# Mutations in a minibinder against N-(5'-phosphoribosyl)anthranilate isomerase

An arginine on a target loop meets both a glutamate and a tyrosine of the starting design, an 81-residue minibinder. The target is N-(5'-phosphoribosyl)anthranilate isomerase from Chloroflexota. All structures and outcomes here come from a structural model and, though plausible, have not been verified by experiment.

Target sequence: MRLLRRGKRPPRNDEKVNMTKIKICGIKTVNDALAALDAGADLLGFNFYPKSPRYIDAGTCRDIMAVMRKHAHITYVGVFVNASAAQVRATMETCALTLAQLHGDESSEMVQSLYGKAFKAFRGIPETRHINGFARDEAPALLVDASVKGAYGGTGITADWKRAAELAKHYPILLAGGLTPENVAGAVRRVQPWGVDVASGVESLPGRKDADKMKAFVAEVRRAEKRD

Starting binder: MTREELLEIVIEVLEERGVDYDVEEYDNSIFVFLYDEGDGYFLQIRLEDDEEPDFKVNDVDLSEETEDLIDEVVDEIEERL

The predicted pose of the binder on its target:
Amino acid sequence: MRLLRRGKRPPRNDEKVNMTKIKICGIKTVNDALAALDAGADLLGFNFYPKSPRYIDAGTCRDIMAVMRKHAHITYVGVFVNASAAQVRATMETCALTLAQLHGDESSEMVQSLYGKAFKAFRGIPETRHINGFARDEAPALLVDASVKGAYGGTGITADWKRAAELAKHYPILLAGGLTPENVAGAVRRVQPWGVDVASGVESLPGRKDADKMKAFVAEVRRAEKRD
Amino acid sequence: MTREELLEIVIEVLEERGVDYDVEEYDNSIFVFLYDEGDGYFLQIRLEDDEEPDFKVNDVDLSEETEDLIDEVVDEIEERL
Repeated sequence: MRLLRRGKRPPRNDEKVNMTKIKICGIKTVNDALAALDAGADLLGFNFYPKSPRYIDAGTCRDIMAVMRKHAHITYVGVFVNASAAQVRATMETCALTLAQLHGDESSEMVQSLYGKAFKAFRGIPETRHINGFARDEAPALLVDASVKGAYGGTGITADWKRAAELAKHYPILLAGGLTPENVAGAVRRVQPWGVDVASGVESLPGRKDADKMKAFVAEVRRAEKRD
Repeated sequence: MTREELLEIVIEVLEERGVDYDVEEYDNSIFVFLYDEGDGYFLQIRLEDDEEPDFKVNDVDLSEETEDLIDEVVDEIEERL
């Protein structure tokens, strides 16, 4: 006799519906990729912008992915700044990446030309009318960097979480911008994003991940979810 | 002096000069990333407890103009310590 799928059974999607996704960006080595996986990341980011302190070339990324691709539950994200669609596609194919994050001045036509394999990252919180044509149909729809350059609040980088929270009511966003183990619980509670993105906040030096900081970051995200 | 006080001084100097920059904080260092035409370089400012900050620049081929800018930025930061 087979049980009907009506009724409460523990191992189903209910527990996954409210889990905030965690992206650890700026991975440069296989050891840091494995440490991010061990800490509980859902997405890993690789930066292909040559001026970034977290830059890696496609060959290095391919070598990391030769180790990592067996972990199929992870979303592997390539980060690009004003690269052509052809360059994005070539790097995505070479490295077997899942999604492209377009972090420059890319047009909505550029984003659409990648057929749901890309999402746009905005510096600051875009007005709703400016999102039209950029938002991806699946999560993440877009990334917003909520930090404010040149301003310094009493707790560090000033962030526009109020406007990010309004956007998150309508879109499954990745929230970025100065997130750390110390502030991410507050960001999760205030913004309620689909996911959070971190780079320098879990590093010991630019481009070098700190395993204890990554674990602390993940723990703080999970703690924020459990509070009523 | 605290890291927060040092950071505030660093940001004031960079904003007053109008340079394109990014700043990142670490446990015992502040990294200032400076951008100009064709080159990215960084200044590491190390702050240990009860010590004066010490300044290092990454080992890249820098133009004389860029080296002068770094010296001026460091001098202005030091004047405000």

Each variant is compared with the parent sequence, the best design up to that point. Mutations are always in the binder.

## Leucine in place of Glu15, asparagine in place of Gly38, glycine in place of Asp39, tyrosine in place of Phe42

What do these mutations in the first helix, a loop and the third strand do together?

Result: Predicted binding is improved, and this variant becomes the parent sequence. Leu15 packs against target Gly150, which Glu15 only grazed, and binder Asp36 gains a backbone hydrogen bond to target Lys51. The other mutated residues make little or no contact, and none can be credited individually.

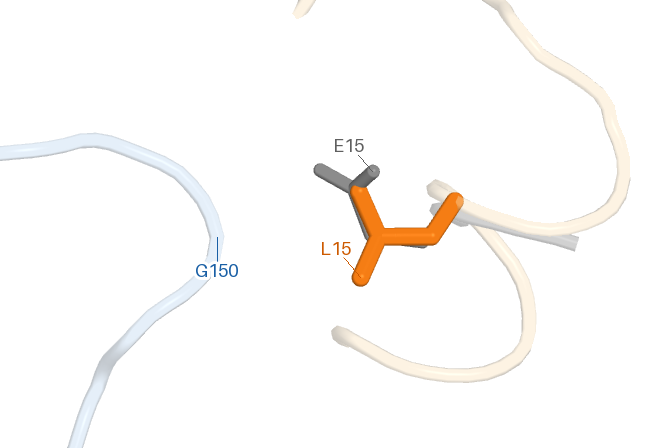
Leucine (orange) in place of Glu15 (gray), beside target Gly150 (blue). Throughout, dashed lines are the polar contacts of just the one model drawn; the text goes by what most predictions agree on, which may be fewer bonds.

## Aspartate in place of Gly39

What happens when this loop position returns to its original residue?

Result: Predicted binding improves, and the mutation is kept. Gly39 only brushed target Lys51, whereas Asp39 makes a backbone hydrogen bond to target Tyr49. The pose shifts: binder Gly40 bonds to Tyr49, Tyr41 pairs backbones with Lys51, and Glu25 packs on target Tyr152, while binder Tyr21 and Asp36 lose hydrogen bonds. Aspartate, less flexible than glycine, may steady the loop.

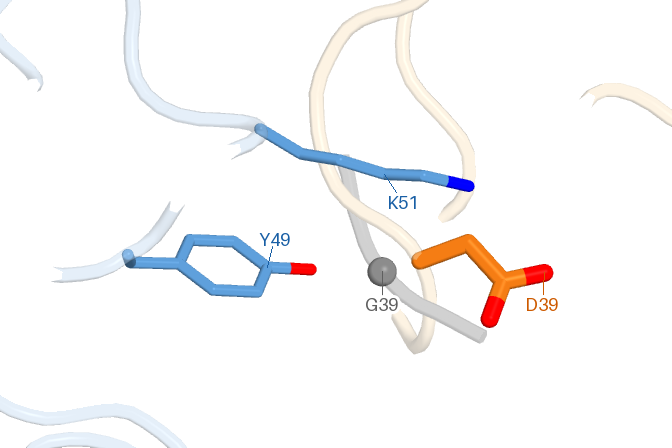
Aspartate in place of Gly39, with target Tyr49 and Lys51 and the old binder overlaid on the new pose.

## Histidine in place of Phe33

How does a different ring fare on the second strand?

Result: Predicted binding is greatly reduced. Histidine packs on target Pro53 and Pro206 as phenylalanine did, but binder Glu25 loses target Tyr152 and Val60 loses target Lys51. A smaller, more polar ring probably suits the nonpolar prolines less well.

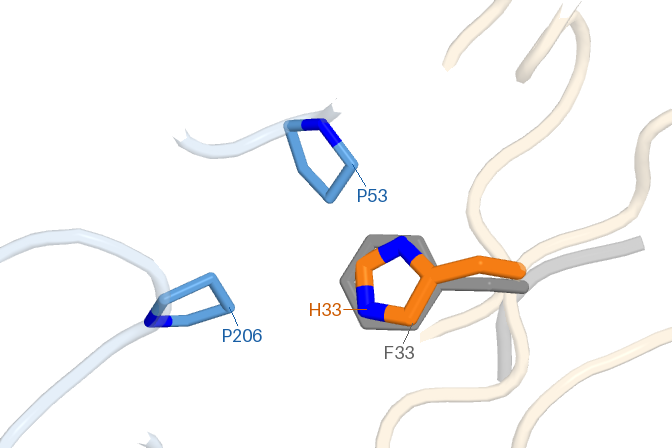
Histidine in place of Phe33, with target Pro53 and Pro206.

## Isoleucine in place of Val23

Does an extra carbon matter at this first-strand position?

Result: Predicted binding is essentially unchanged, so the parent sequence stays. Both branched, nonpolar side chains pack on target Tyr152, and the added bulk brings no evident benefit.

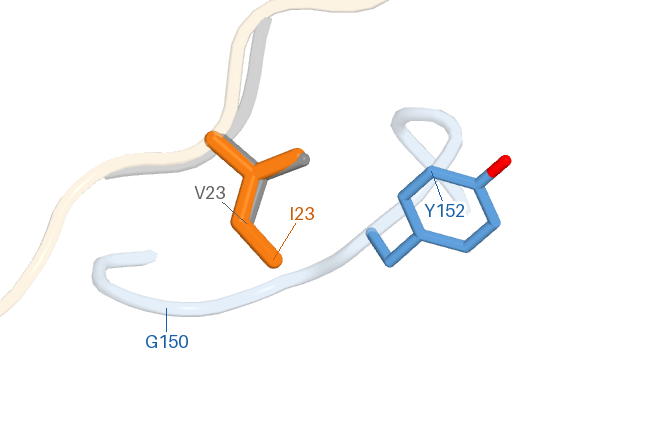
Isoleucine in place of Val23, with target Gly150 and Tyr152.

## Methionine in place of Leu7

What does an unbranched side chain do in the first helix?

Result: The mutation leaves predicted binding about the same and is not kept. Methionine takes over leucine's packing on target Tyr152, suggesting that the ring accepts more than one nonpolar shape.

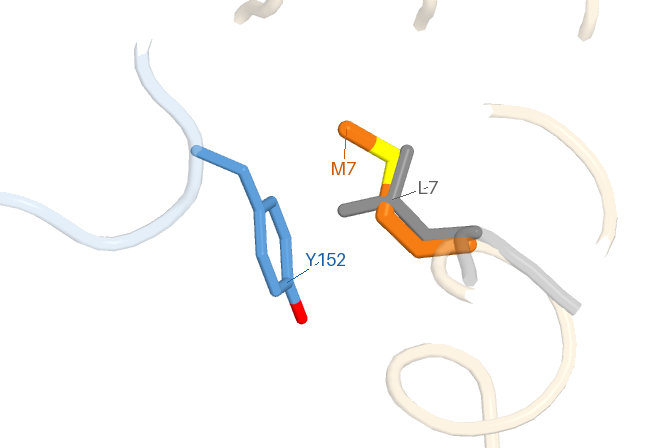
Methionine in place of Leu7, beside target Tyr152.

## Aspartate in place of Glu24

What follows from shortening this acid on the first strand?

Result: Predicted binding falls sharply. Like glutamate, aspartate forms a salt bridge with target Arg54, packs on Ser200 and lies near the like-charged Glu203, so these contacts do not explain the drop. Binder Glu25 loses its packing on target Tyr152, perhaps because the shorter reach pulls the strand out of position.

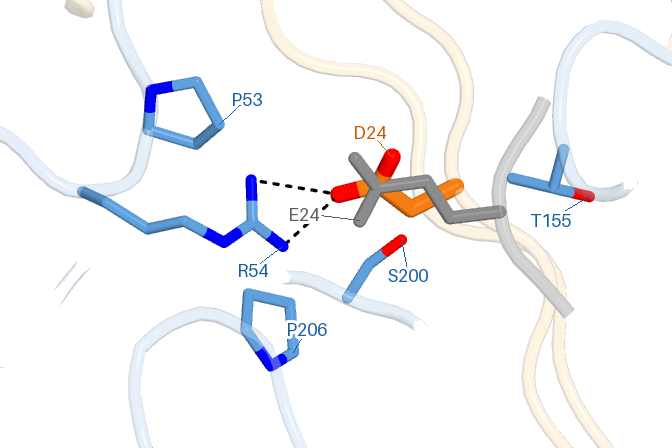
Aspartate in place of Glu24, with target Pro53, Arg54, Thr155, Ser200 and Pro206.

## Isoleucine in place of Phe33

How does an aliphatic side chain compare with the ring here?

Result: A large reduction in predicted binding follows. Isoleucine fails to keep phenylalanine's contact with target Pro53 and Pro206, and binder Glu25 leaves target Tyr152. Together with the histidine variant, this suggests that the prolines need a side chain both broad and nonpolar.

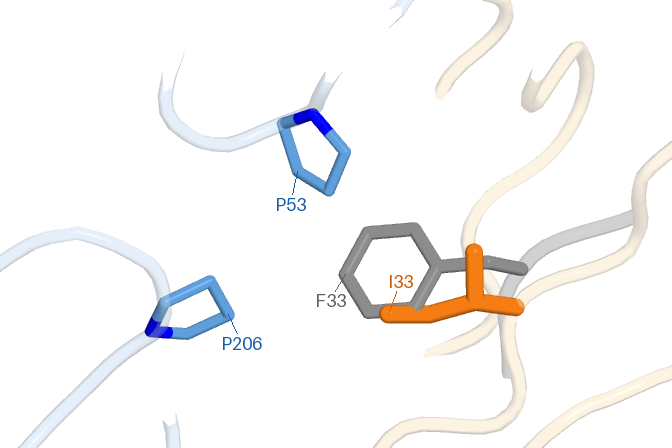
Isoleucine in place of Phe33, with target Pro53 and Pro206.

## Methionine in place of Ile11, histidine in place of Asp27, asparagine in place of Phe33, leucine in place of Asp61

What is the joint effect of these helix, strand and loop mutations?

Result: Predicted binding is greatly reduced, and the model cannot place the binder reliably. In the parent sequence, Asp27 forms a salt bridge with target Lys213 and Phe33 covers the prolines, while Ile11 and Asp61 only graze the target. Losing Phe33 is a plausible cause, but this variant does not isolate it.

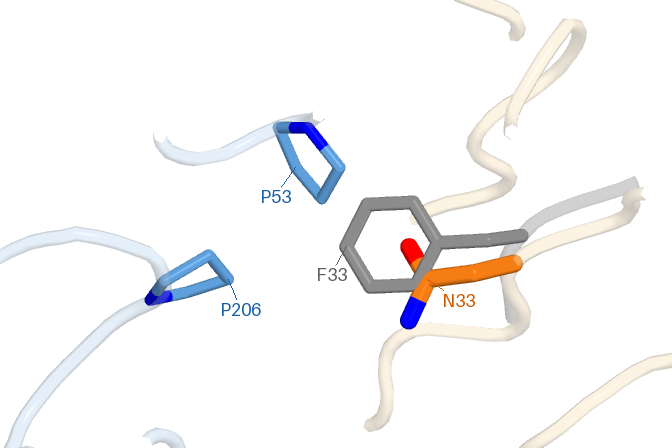
Asparagine in place of Phe33, with target Pro53 and Pro206.

## Arginine in place of Asp61

What does reversing this loop residue's charge do?

Result: Predicted binding is reduced. Asp61 lightly touches target Lys51, but arginine makes no lasting contact. Binder Gly40 and Tyr41 lose their backbone bonds to the target, and Glu25 its packing. A positive charge may be unwelcome near the lysine.

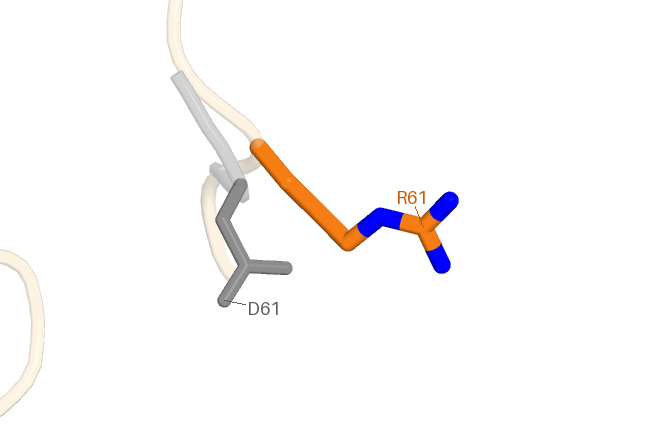
Arginine in place of Asp61, with the old binder overlaid on the new pose and no target residue close enough to draw.

## Glycine in place of Asn38

What happens when this loop position regains its starting residue?

Result: This reversal reduces predicted binding. Asn38 only grazes target Tyr49 and Asp105, and glycine only Lys51, yet the pose shifts. Binder Leu15 and Tyr21 gain contacts, while Gly40 and Tyr41 lose their hold on target Tyr49 and Lys51. Asparagine may help mainly by shaping the loop.

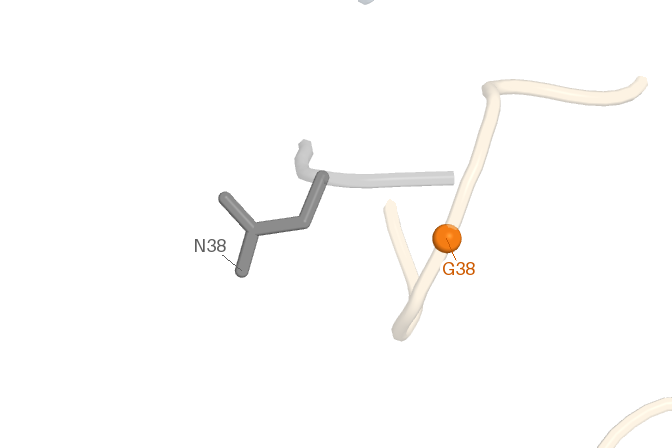
Glycine in place of Asn38, with the old binder overlaid on the new pose and no target residue close enough to draw.

## Threonine in place of Tyr26, isoleucine in place of Asp27, isoleucine in place of Tyr41, aspartate in place of Asn58

How does the binder respond to these strand and loop mutations?

Result: Predicted binding drops steeply, with no trustworthy pose. The variant removes Tyr26's hydrogen bonds to target Arg54 and Glu203, Asp27's salt bridge, and Tyr41's ring packing along target Lys51, Ser52 and Pro53. Asn58 had only glancing contact. The blame cannot be divided among them.

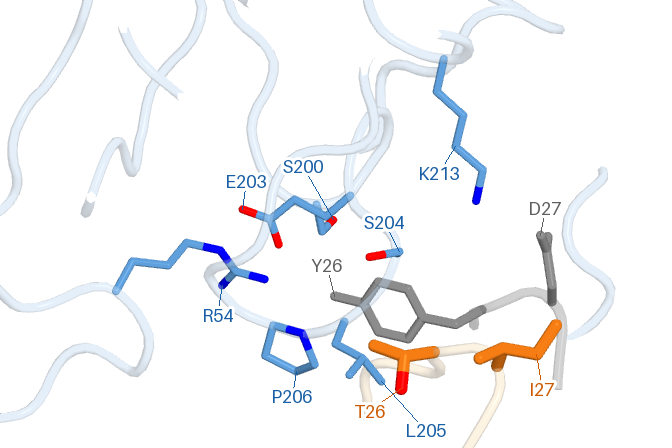
Threonine in place of Tyr26 and isoleucine in place of Asp27, overlaid on the earlier pose, with target Arg54, Ser200, Glu203 to Pro206 and Lys213.

## Asparagine in place of Tyr35

What does a smaller polar residue do on the second strand?

Result: Predicted binding is reduced. Tyr35 hydrogen-bonds to target Lys149, whereas asparagine, probably too short, makes no steady contact. The binder shifts, losing the backbone bonds of Gly40 and Tyr41 and the packing of Glu25.

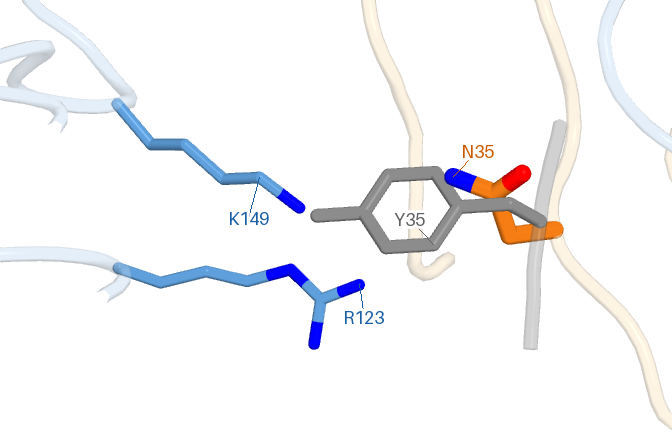
Asparagine in place of Tyr35, with target Arg123 and Lys149.

## Lysine in place of Tyr21

How does a positive charge fare at this first-strand position?

Result: The variant shows greatly reduced predicted binding. Tyr21 only brushes target Lys149, and lysine only brushes Tyr152. The pose shifts, bringing binder Tyr35 onto target Lys51 but breaking contacts made by Glu25, Gly40 and Tyr41. Position 21's own contacts hardly explain this.

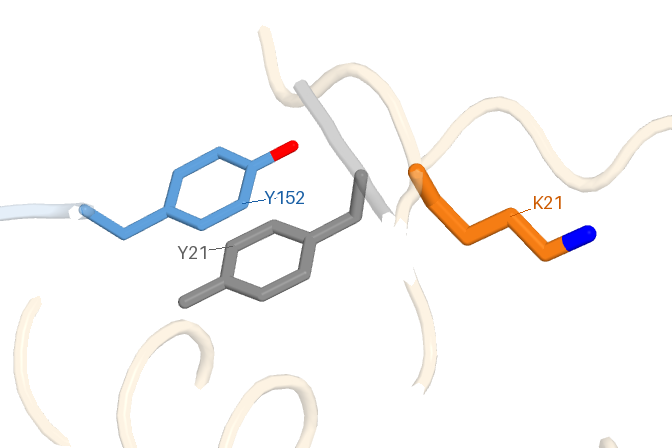
Lysine in place of Tyr21, beside target Tyr152.

## Histidine in place of Leu7, phenylalanine in place of Glu25, Tyr35 and Tyr41

What do these aromatic replacements do in combination?

Result: Predicted binding is much reduced. His7 adds a hydrogen bond to target Tyr152, but Phe25 and Phe41 lose their predecessors' contacts, and Phe35 lacks the hydroxyl to bond with target Lys149. The pose shifts, and no single mutation can be held responsible.

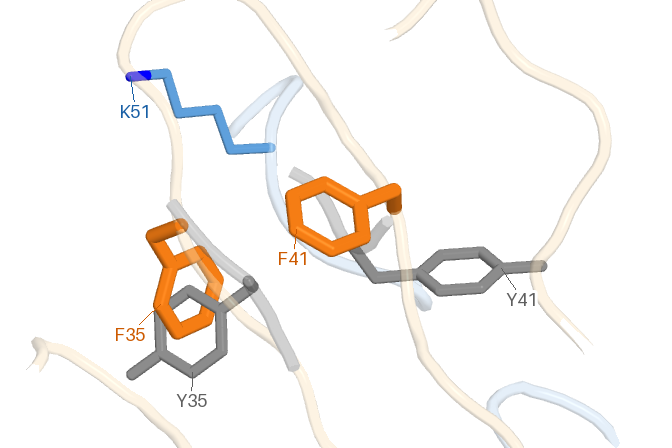
Phenylalanine in place of Tyr41 and Tyr35, with target Lys51 and the old binder overlaid on the new pose.

## Glutamate in place of Tyr21

What about a negative charge at this position?

Result: Again, predicted binding is greatly reduced. Glutamate grazes target Lys149 as tyrosine did, but the pose shifts with the same gains and losses as for lysine. Since both charges fare poorly, the ring may matter for supporting the binder's own structure.

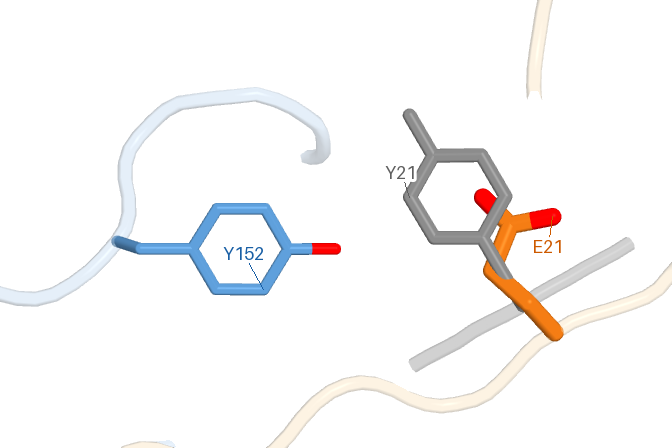
Glutamate in place of Tyr21, with target Tyr152.

## Glutamate in place of Leu15

What does restoring the original residue in the first helix do?

Result: Predicted binding is improved, and this variant becomes the parent sequence. Leu15 has no steady contact in the current pose, and glutamate only grazes target Gly150, while binder Gly40 loses its bond to target Tyr49. These contacts do not explain the gain, though a charged residue may suit an exposed helix surface better.

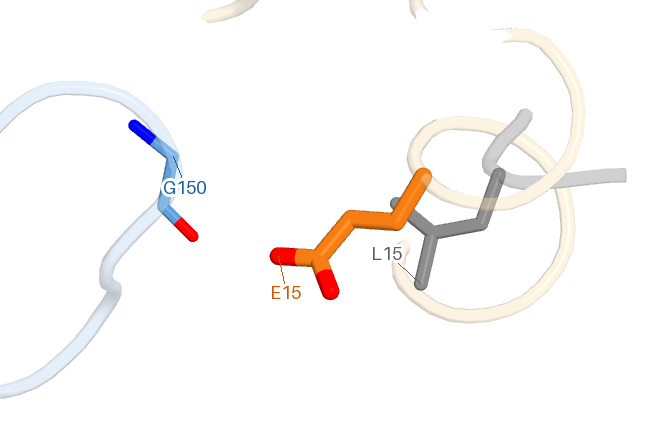
Glutamate in place of Leu15, beside target Gly150.

## Lysine in place of Tyr26

How does a flexible, charged side chain compare with this first-strand ring?

Result: Predicted binding is severely reduced, and no reliable pose emerges. Tyr26 hydrogen-bonds to target Arg54 and Glu203 and packs along Glu203, Ser204, Leu205 and Pro206. Lysine lacks the flat surface and hydroxyl, and may also repel Arg54.

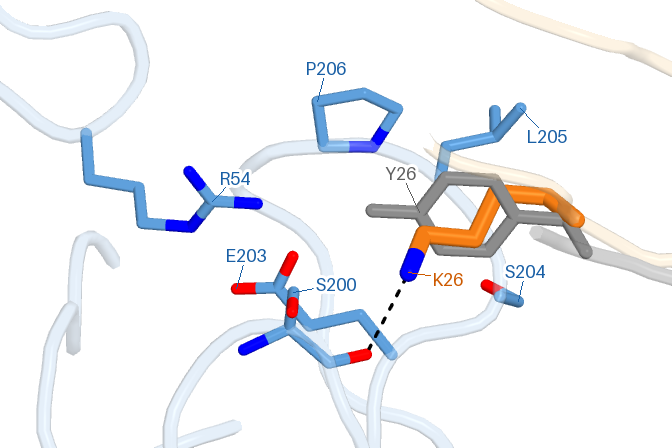
Lysine in place of Tyr26, with target Arg54, Ser200 and Glu203 to Pro206.

## What the target asks of a binder

The best design is the variant that restores Glu15. Its modelled interface is confident and its predicted binding greatly improved over the start, from which it differs only by asparagine in place of Gly38 and tyrosine in place of Phe42. The latter is never tested alone.

Final binder: MTREELLEIVIEVLEERGVDYDVEEYDNSIFVFLYDENDGYYLQIRLEDDEEPDFKVNDVDLSEETEDLIDEVVDEIEERL

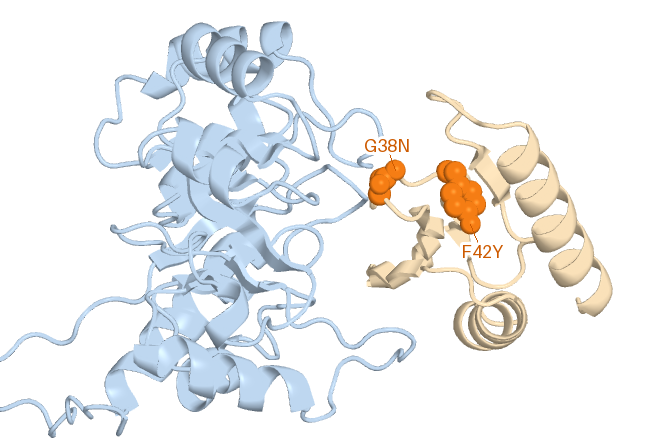
The final complex, with the target pale blue, the binder pale orange and side chains that differ from the start as orange spheres.

The predictions favor aromatic residues on the binder's strands: Tyr26 against target Arg54 and Glu203 to Pro206, and Phe33 across target Pro53 and Pro206, with Phe31 covering Leu205 and Pro206. Target Arg54 pairs best with the longer acid, Glu24. Binder Asp27, Asp36 and Asp39 form salt bridges with target Lys213, Lys51 and Arg123, respectively.

Target Tyr152 takes nonpolar side chains at binder positions 7, 11 and 23, with some latitude at 7 and 23, and a hydrogen bond from Glu25. In the binder's loop, the predictions favor Asn38 and Asp39 over glycine, in a pose where Asn38 bonds to target Tyr49 and Tyr41 pairs backbones with Lys51.

They also favor glutamate over leucine at binder position 15, and argue against replacing the rings at 21, 26, 33 and 35, shortening Glu24, or putting arginine at 61.